Researcher: The starting design is an antibody Fv against the MI domain of the pre-mRNA-splicing factor CWC22 homolog from Caenorhabditis elegans.

Starting design: VH: QVQLQQSGPRLVRPSQTLSLTCAISGDSITSKYVSWSWIRQSPSRGLEWLGRTFYNSKWYNYYAVSVKSRITVNPDTSRNQFTLQLNSVTPEDTALYYCARLDSESESENTFDYWGQGTLVTVSS VL: QSALTQPASVSGSPGQSITISCTGTSSKVSSSAYVSWYQQHPDKAPKVLLYDDKYRPSGVSSRFSGSKSGNTASLTISGLQAEDQADYHCSSILTIKTWVFGGGTKLTVL

Target: AFRREVYLTMQSSLDYQEAAHKLLKMKIPDSMQNELCAMLVDCCAQQRTYERFYGMLIERFCRLRLEYQQYFEKLCQDTYSTIHRIDITKLRNLARLIAHLLSTDAIDWKILADMKM

Modelled complex:
Amino acid sequence: AFRREVYLTMQSSLDYQEAAHKLLKMKIPDSMQNELCAMLVDCCAQQRTYERFYGMLIERFCRLRLEYQQYFEKLCQDTYSTIHRIDITKLRNLARLIAHLLSTDAIDWKILADMKM
Amino acid sequence: QVQLQQSGPRLVRPSQTLSLTCAISGDSITSKYVSWSWIRQSPSRGLEWLGRTFYNSKWYNYYAVSVKSRITVNPDTSRNQFTLQLNSVTPEDTALYYCARLDSESESENTFDYWGQGTLVTVSS
Amino acid sequence: QSALTQPASVSGSPGQSITISCTGTSSKVSSSAYVSWYQQHPDKAPKVLLYDDKYRPSGVSSRFSGSKSGNTASLTISGLQAEDQADYHCSSILTIKTWVFGGGTKLTVL
Repeated sequence: AFRREVYLTMQSSLDYQEAAHKLLKMKIPDSMQNELCAMLVDCCAQQRTYERFYGMLIERFCRLRLEYQQYFEKLCQDTYSTIHRIDITKLRNLARLIAHLLSTDAIDWKILADMKM
Repeated sequence: QVQLQQSGPRLVRPSQTLSLTCAISGDSITSKYVSWSWIRQSPSRGLEWLGRTFYNSKWYNYYAVSVKSRITVNPDTSRNQFTLQLNSVTPEDTALYYCARLDSESESENTFDYWGQGTLVTVSS
Repeated sequence: QSALTQPASVSGSPGQSITISCTGTSSKVSSSAYVSWYQQHPDKAPKVLLYDDKYRPSGVSSRFSGSKSGNTASLTISGLQAEDQADYHCSSILTIKTWVFGGGTKLTVL
């Protein structure tokens, strides 16, 4: 249903800019925004290897609205706290995603202060 | 149709506070996924974004570093307008001041899509 | 001194194509950050011309196109017309919190 539509939208897009543009034109209701963000991360994590397409797409959303940025910051923190339960392939993709978002300042480095090492 | 109407004095003396008002029609100052900005323009600096305010469960304000110590942008929900206050002005603050709406919805994707008519403010003795 | 550098002026003859560049001083105008373009005629407020590097809002002629390579965004105007004589500004979002504009480019149609 919703996840299928989002997936097909991304697969029909030439690059991350077109994917972002199409997803925003879908006028996704506020109640589904968290589901959208979760799906973008899931799609990134489930690839065989890390693909820059998803990193750039998620970064684009982080820069668009504060609530997107806050969701992905929380997602990074939640991923860290459950690291031992994630299979190695998905973990590698998520680590690369988080590194991309931090290195581009798409998410706030302050999230590392809340990650007790 | 969204319209932004500016008002305020056009001459301000050095060290005083520059104060401008932007009245919004055709939209609400609390509309989700938009924000309300002040931008100024001068021959020497071109366009310069100064700051913005927006509502998302609470009010947020963000300011350009260059003016952060002197600027306040205040929303007024009862009048559907927002104001610029710039303290301790100098002749270098002489510029054409615009208010503008920043659209973060799907249409223009973080562009300034509606602008006020502009107010030329001169800072001089 | 702006984080986005534009040439101060460009010129072209009617019917020609011209390109205006907008270059970031760091990675701010990178493949991951998007650039918007505004057209401004004398005594008028700027008007959105392109967003997200290359997309046109409704009502903007297809003669205006955009691209980005590395830290440089480009606005191309094909089939140059007299009414294209205006100032052109690029803009980018650095974070969700701040915006920057380039210094502006005056286009003269000869």

How does it sit?

Modeller: All structures and binding outcomes here are computed predictions, with nothing measured experimentally. Numbering is sequential along each chain; binder residues carry HC (heavy chain) or LC (light chain), and the rest are the target's.

The first two HC loops meet Asp30, Arg65, Leu66 and Glu67, while the third reaches His21, Leu24 and Arg63 to Arg65. The LC lies against helical residues including Gln17, His21 and Arg60. Both HC Glu109 and LC Asp52 form salt bridges with Arg60.

Researcher: What does LC lysine 54 to serine do?

Modeller: Predicted affinity decreases, so the starting design remains the baseline. The lysine pairs with Asp15, and a short, neutral serine cannot replace that charge. This may be the cause, but the mutant's placement is too uncertain to tell.

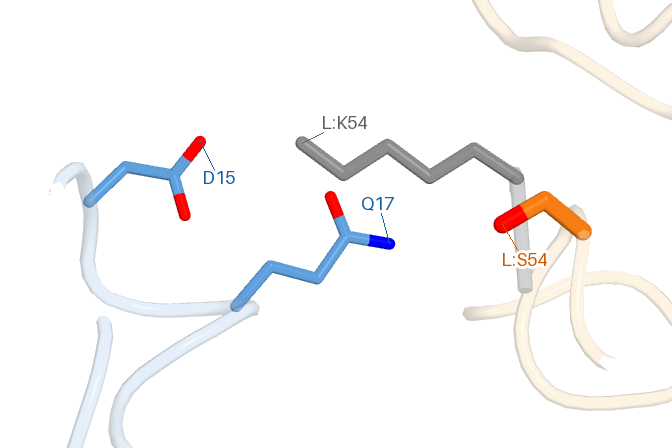
LC lysine 54 to serine near Asp15 and Gln17, with the old side chain gray, the new one orange and target residues blue. Only one of the repeated predictions is pictured each time, with dashes for its possible hydrogen bonds; the description keeps to bonds found in a majority of the models.

Researcher: And LC tyrosine 55 to arginine?

Modeller: It is predicted to bind slightly better and becomes the baseline. Both side chains rest against His21, but the hydrogen bond moves from the backbone of Glu18 to that of Gln17. Arginine's flexible reach may suit this helix a little more.

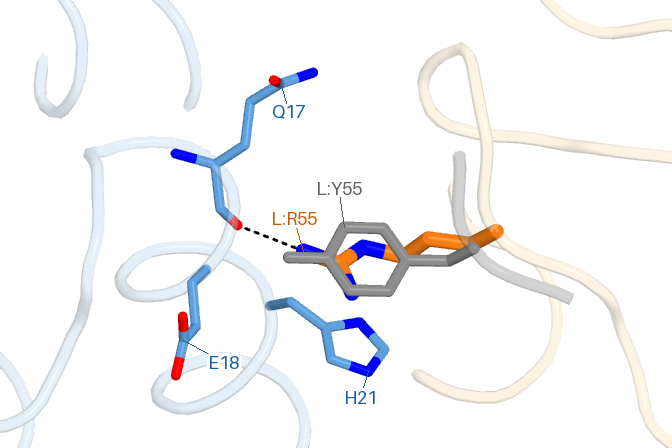
LC tyrosine 55 to arginine, with Gln17, Glu18 and His21.

Researcher: What about HC glutamate 105 to aspartate with LC tyrosine 34 to glutamate?

Modeller: The pair is computed to be favorable, and both carry forward. In the baseline, HC Glu105 bridges only to Lys27, whereas the shorter aspartate engages Lys27 and Arg65. LC Glu34 keeps tyrosine's packing against Arg60 and adds a salt bridge. Both acids suit their basic neighbours, though their contributions can't be separated.

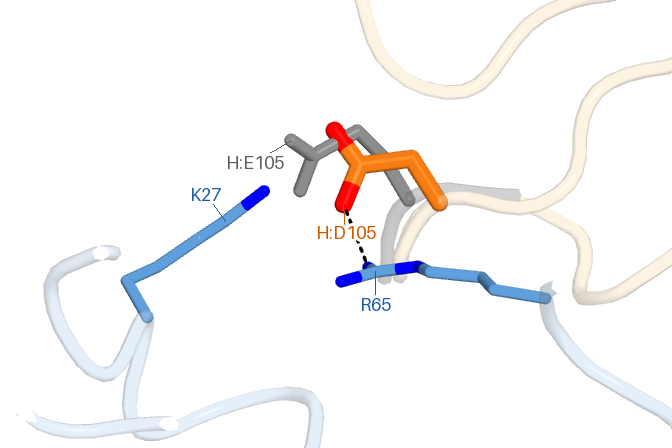
HC glutamate 105 to aspartate, with Lys27 and Arg65.

Researcher: HC asparagine 110 to glycine, together with LC isoleucine 96 to leucine?

Modeller: That design is less likely to bind, by the model, and is dropped. Glycine gives up asparagine's hydrogen bond to the Arg63 backbone and its contact with Leu64. Leucine loses isoleucine's packing against Cys62, Arg63 and Gln69. This round alone cannot assign blame.

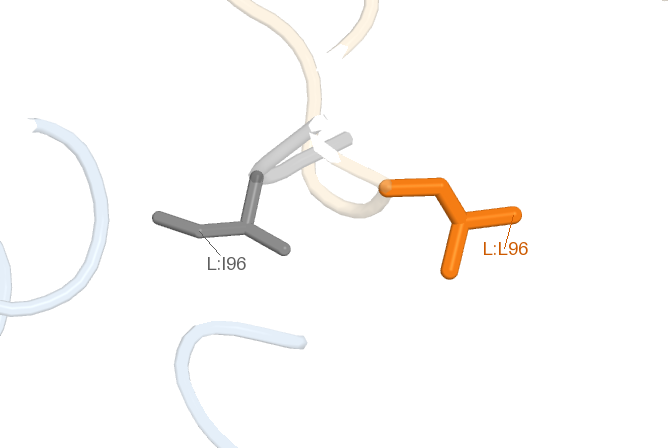
LC isoleucine 96 to leucine, with the old binder laid onto the new pose.

Researcher: How do HC tyrosine 33 to asparagine, HC asparagine 56 to aspartate and LC lysine 97 to valine fare?

Modeller: Predicted affinity decreases sharply, so none stays. HC Asn33 still meets Arg65 but lacks tyrosine's contacts with Asp30 and Glu67. HC Asp56 puts a negative charge beside Glu67, probably repelling it, and LC Val97 cannot make lysine's hydrogen bond to Gln69.

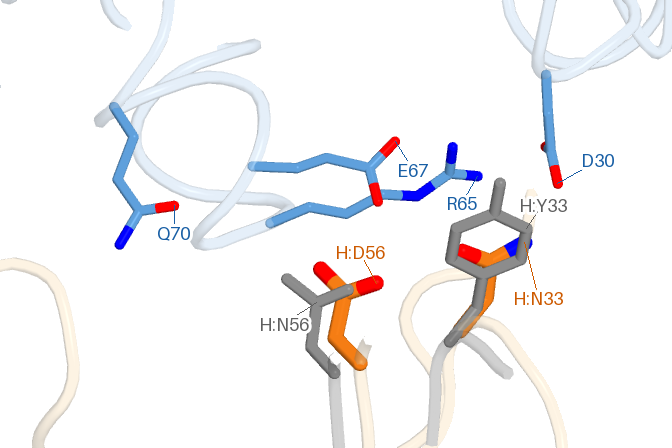
HC tyrosine 33 to asparagine and HC asparagine 56 to aspartate, with Asp30, Arg65, Glu67 and Gln70.

Researcher: And LC isoleucine 96 to leucine alone?

Modeller: Predicted affinity is about unchanged, and the baseline stands. The packing against Cys62, Arg63 and Gln69 disappears again, so it either matters little or is offset by shifts elsewhere, such as HC Ser104 settling against Leu64.

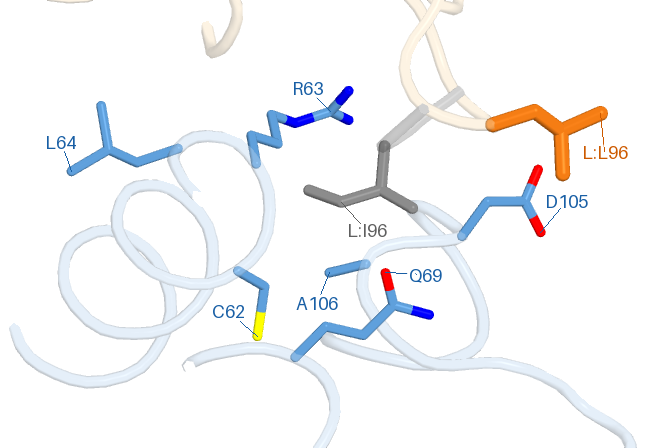
LC isoleucine 96 to leucine, with Cys62, Arg63, Leu64 and Gln69.

Researcher: What of HC phenylalanine 54 to leucine, LC glutamate 34 to aspartate and LC arginine 55 to tyrosine?

Modeller: The combination is predicted to bind worse and is set aside. HC Leu54 only grazes Leu66, where phenylalanine packs. LC Tyr55 keeps His21 but loses the bond to the Gln17 backbone, while LC Asp34 retains the Arg60 salt bridge and bonds to Gln17. Undoing the earlier arginine gain may explain part of the drop.

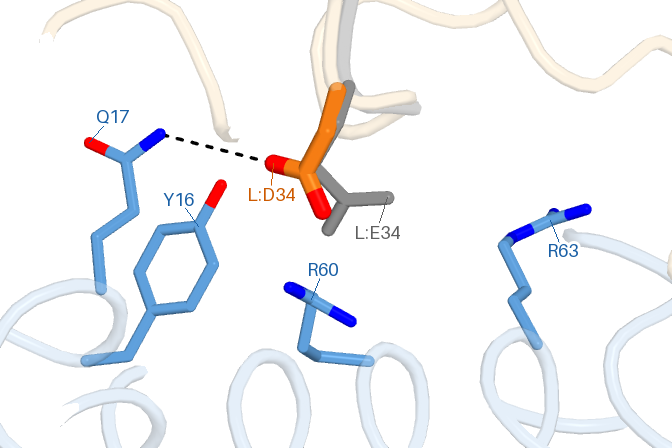
LC glutamate 34 to aspartate, with Tyr16, Gln17, Arg60 and Arg63.

Researcher: LC glutamate 34 to glycine?

Modeller: It is about as likely to bind, by the model, and glutamate stays. Glycine loses the salt bridge and hardly reaches Arg60, so that bridge looks dispensable, although new contacts from LC Lys28 to the target's Thr104 and Asp105 may compensate.

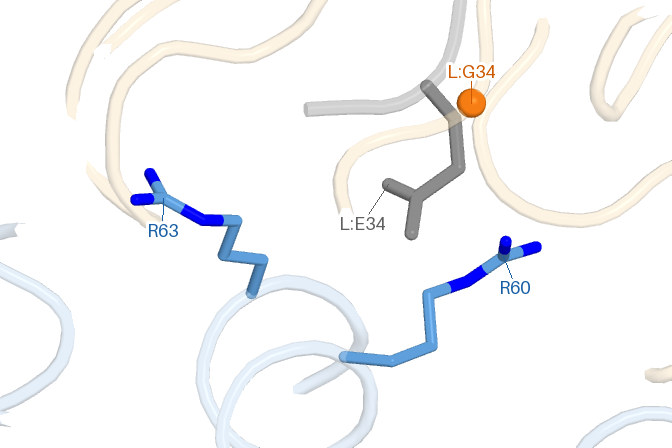
LC glutamate 34 to glycine, with Arg60 and Arg63.

Researcher: How about HC tyrosine 33 to glutamine plus HC serine 106 to valine?

Modeller: They are computed to be slightly unfavorable and aren't kept. Glutamine holds Arg65 but loses Asp30 and Glu67. Valine still lies against Leu24 and Lys25, without serine's hydrogen bonds to Lys25 and Lys27. Lost polar contacts at either site could account for it.

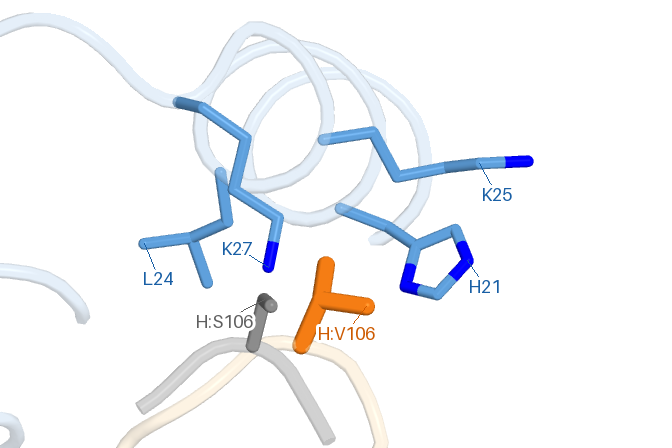
HC serine 106 to valine, with His21, Leu24, Lys25 and Lys27.

Researcher: And HC asparagine 110 to glycine by itself?

Modeller: Predicted affinity increases, giving a new baseline. The local contacts don't explain it, since glycine loses the Arg63 backbone bond and only brushes Leu64. Perhaps the extra room lets the interface settle, as LC Asp52 gains contacts with Gln17. The same mutation fares worse when paired with LC Leu96, so these effects don't simply add.

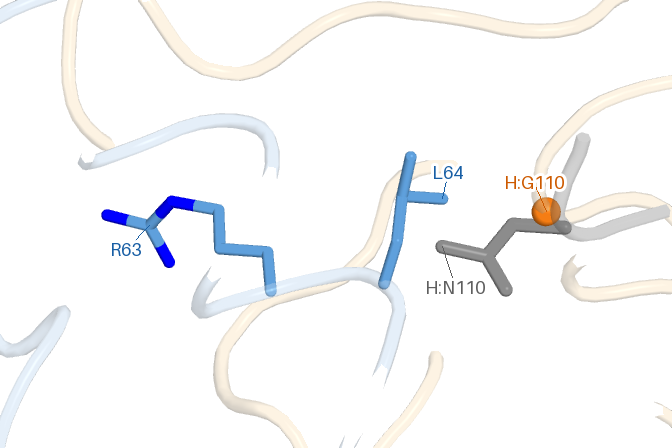
HC asparagine 110 to glycine, with Arg63 and Leu64.

Researcher: What happens with HC lysine 32 to arginine, HC glutamate 107 to aspartate and LC isoleucine 96 to leucine?

Modeller: This design is predicted to bind far worse and is discarded. HC Arg32 keeps the Asp30 salt bridge and adds one to Glu67, and HC Asp107 pairs with Lys27 where glutamate has no lasting partner. However, HC Asp105 loses Lys27, and LC Leu96 loses isoleucine's contacts with Leu64, Arg65, Leu66 and Gln69. New salt bridges don't guarantee a gain.

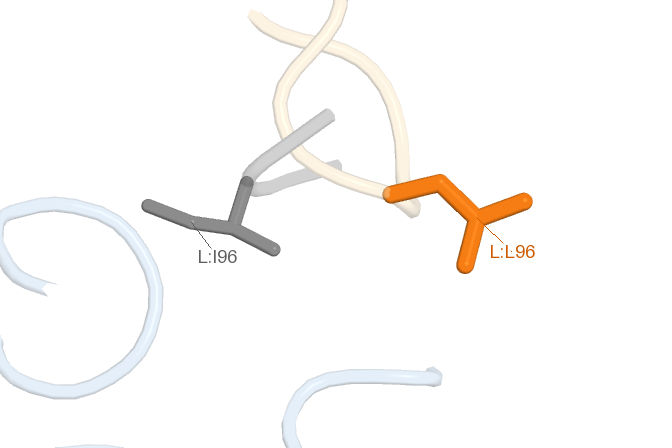
LC isoleucine 96 to leucine, with the old binder superimposed on the new pose.

Researcher: HC phenylalanine 54 to leucine, LC proline 57 to valine and LC isoleucine 96 to leucine?

Modeller: The result is slightly more likely to bind, by the model, and all three join the baseline. HC Leu54 packs against Leu66 as phenylalanine does, and HC Tyr60 gains a hydrogen bond to Gln70. LC Leu96 keeps only Gln69, and neither residue at LC 57 makes a lasting target contact. No single mutation can take the credit from this round.

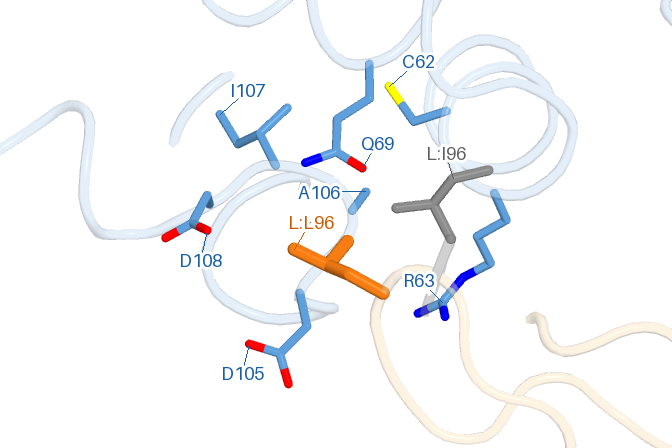
LC isoleucine 96 to leucine, with target residues including Cys62, Arg63 and Gln69.

Researcher: What about HC tyrosine 60 to phenylalanine with LC glutamate 34 to tyrosine?

Modeller: That is computed to be strongly unfavorable, so the baseline holds. Phenylalanine keeps Leu66 but has no hydroxyl for Gln70. LC Tyr34 stays against Arg60 without glutamate's salt bridge or its bond to Tyr16, and HC Glu109 also loses its Arg60 bridge. Since glycine is tolerated at LC 34, any harm there may come from bulk more than lost charge.

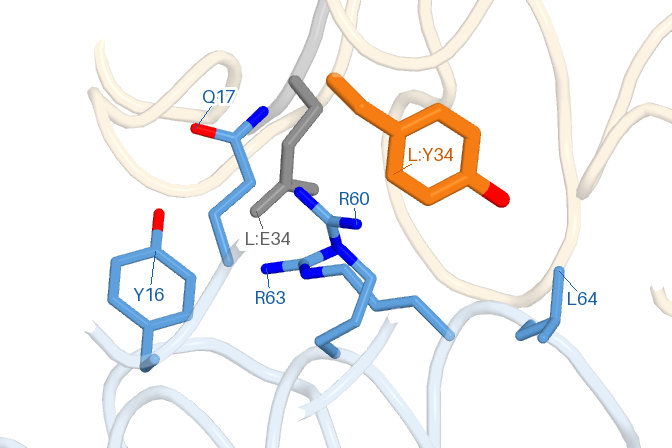
LC glutamate 34 to tyrosine, with Tyr16, Gln17, Arg60, Arg63 and Leu64.

Researcher: LC arginine 55 to lysine?

Modeller: Predicted affinity decreases greatly, and arginine stays. It touches His21 and bonds to the Gln17 backbone, while the lysine variant has no reliable placement to compare. Arginine and tyrosine both offer a flat, hydrogen-bonding group, so shape may matter more than charge here.

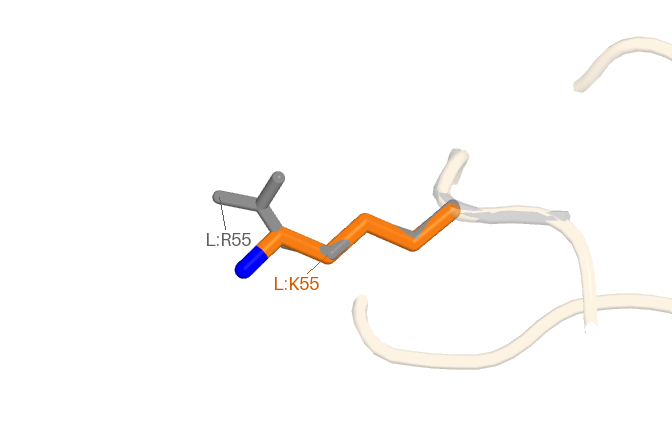
LC arginine 55 to lysine, with the old binder overlaid on the new pose.

Researcher: And HC aspartate 105 to tyrosine with LC lysine 97 to leucine?

Modeller: By the model, that is much less likely to bind, and neither is kept. Tyrosine lies against Lys27 and Arg65 and bonds to the latter through its backbone, but both salt bridges vanish. Leucine gains Arg63 and Leu66, where lysine has no stable contact. The added packing probably cannot repay the lost charge pairing.

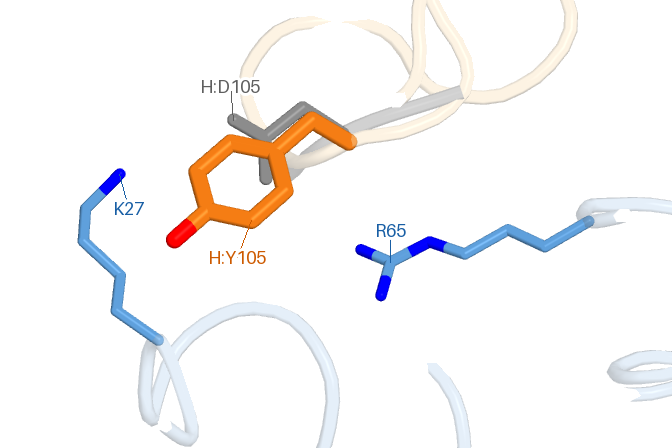
HC aspartate 105 to tyrosine, with Lys27 and Arg65.

Researcher: What does HC leucine 54 to phenylalanine do?

Modeller: It is predicted to bind worse, so leucine remains. Both pack against Leu66, so that contact doesn't explain the difference, though elsewhere LC Ser32 loses its bond to Glu59. This isolates a preference for leucine, at least in this background.

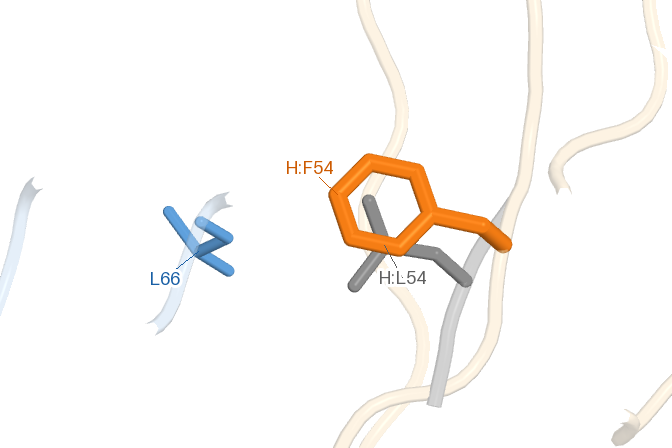
HC leucine 54 to phenylalanine, with Leu66.

Researcher: Which design comes out best?

Modeller: The current baseline, which has a confidently modelled interface and is predicted to bind far better than the start. It carries HC Leu54, HC Asp105, HC Gly110, LC Glu34, LC Arg55, LC Val57 and LC Leu96.

Final design: VH: QVQLQQSGPRLVRPSQTLSLTCAISGDSITSKYVSWSWIRQSPSRGLEWLGRTLYNSKWYNYYAVSVKSRITVNPDTSRNQFTLQLNSVTPEDTALYYCARLDSDSESEGTFDYWGQGTLVTVSS VL: QSALTQPASVSGSPGQSITISCTGTSSKVSSSAEVSWYQQHPDKAPKVLLYDDKRRVSGVSSRFSGSKSGNTASLTISGLQAEDQADYHCSSILTLKTWVFGGGTKLTVL

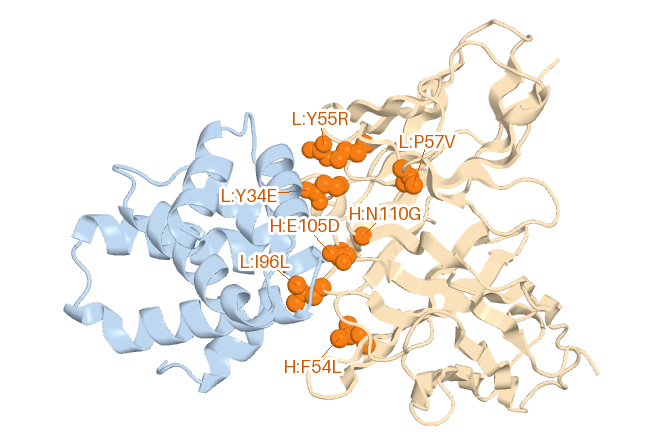
The final complex, with the target pale blue, the binder pale orange and side chains that differ from the start as orange spheres.

Researcher: So what does this target want from a binder?

Modeller: The predictions favor acids facing its basic residues: HC Asp105 between Lys27 and Arg65, and HC Glu109 and LC Asp52 at Arg60. They favor arginine at LC 55 against Gln17 and His21, leucine at HC 54 against Leu66, and glycine at HC 110, while LC 34 accepts glutamate or glycine. The hydroxyls of HC Tyr33, HC Tyr60 and HC Ser106 look worth keeping for Asp30, Gln70 and Lys27 respectively, though that evidence comes from combined mutations.

They disfavor serine at LC 54 and lysine at LC 55. Less certainly, they argue against an acid at HC 56 beside Glu67, and against tyrosine at LC 34 or HC 105.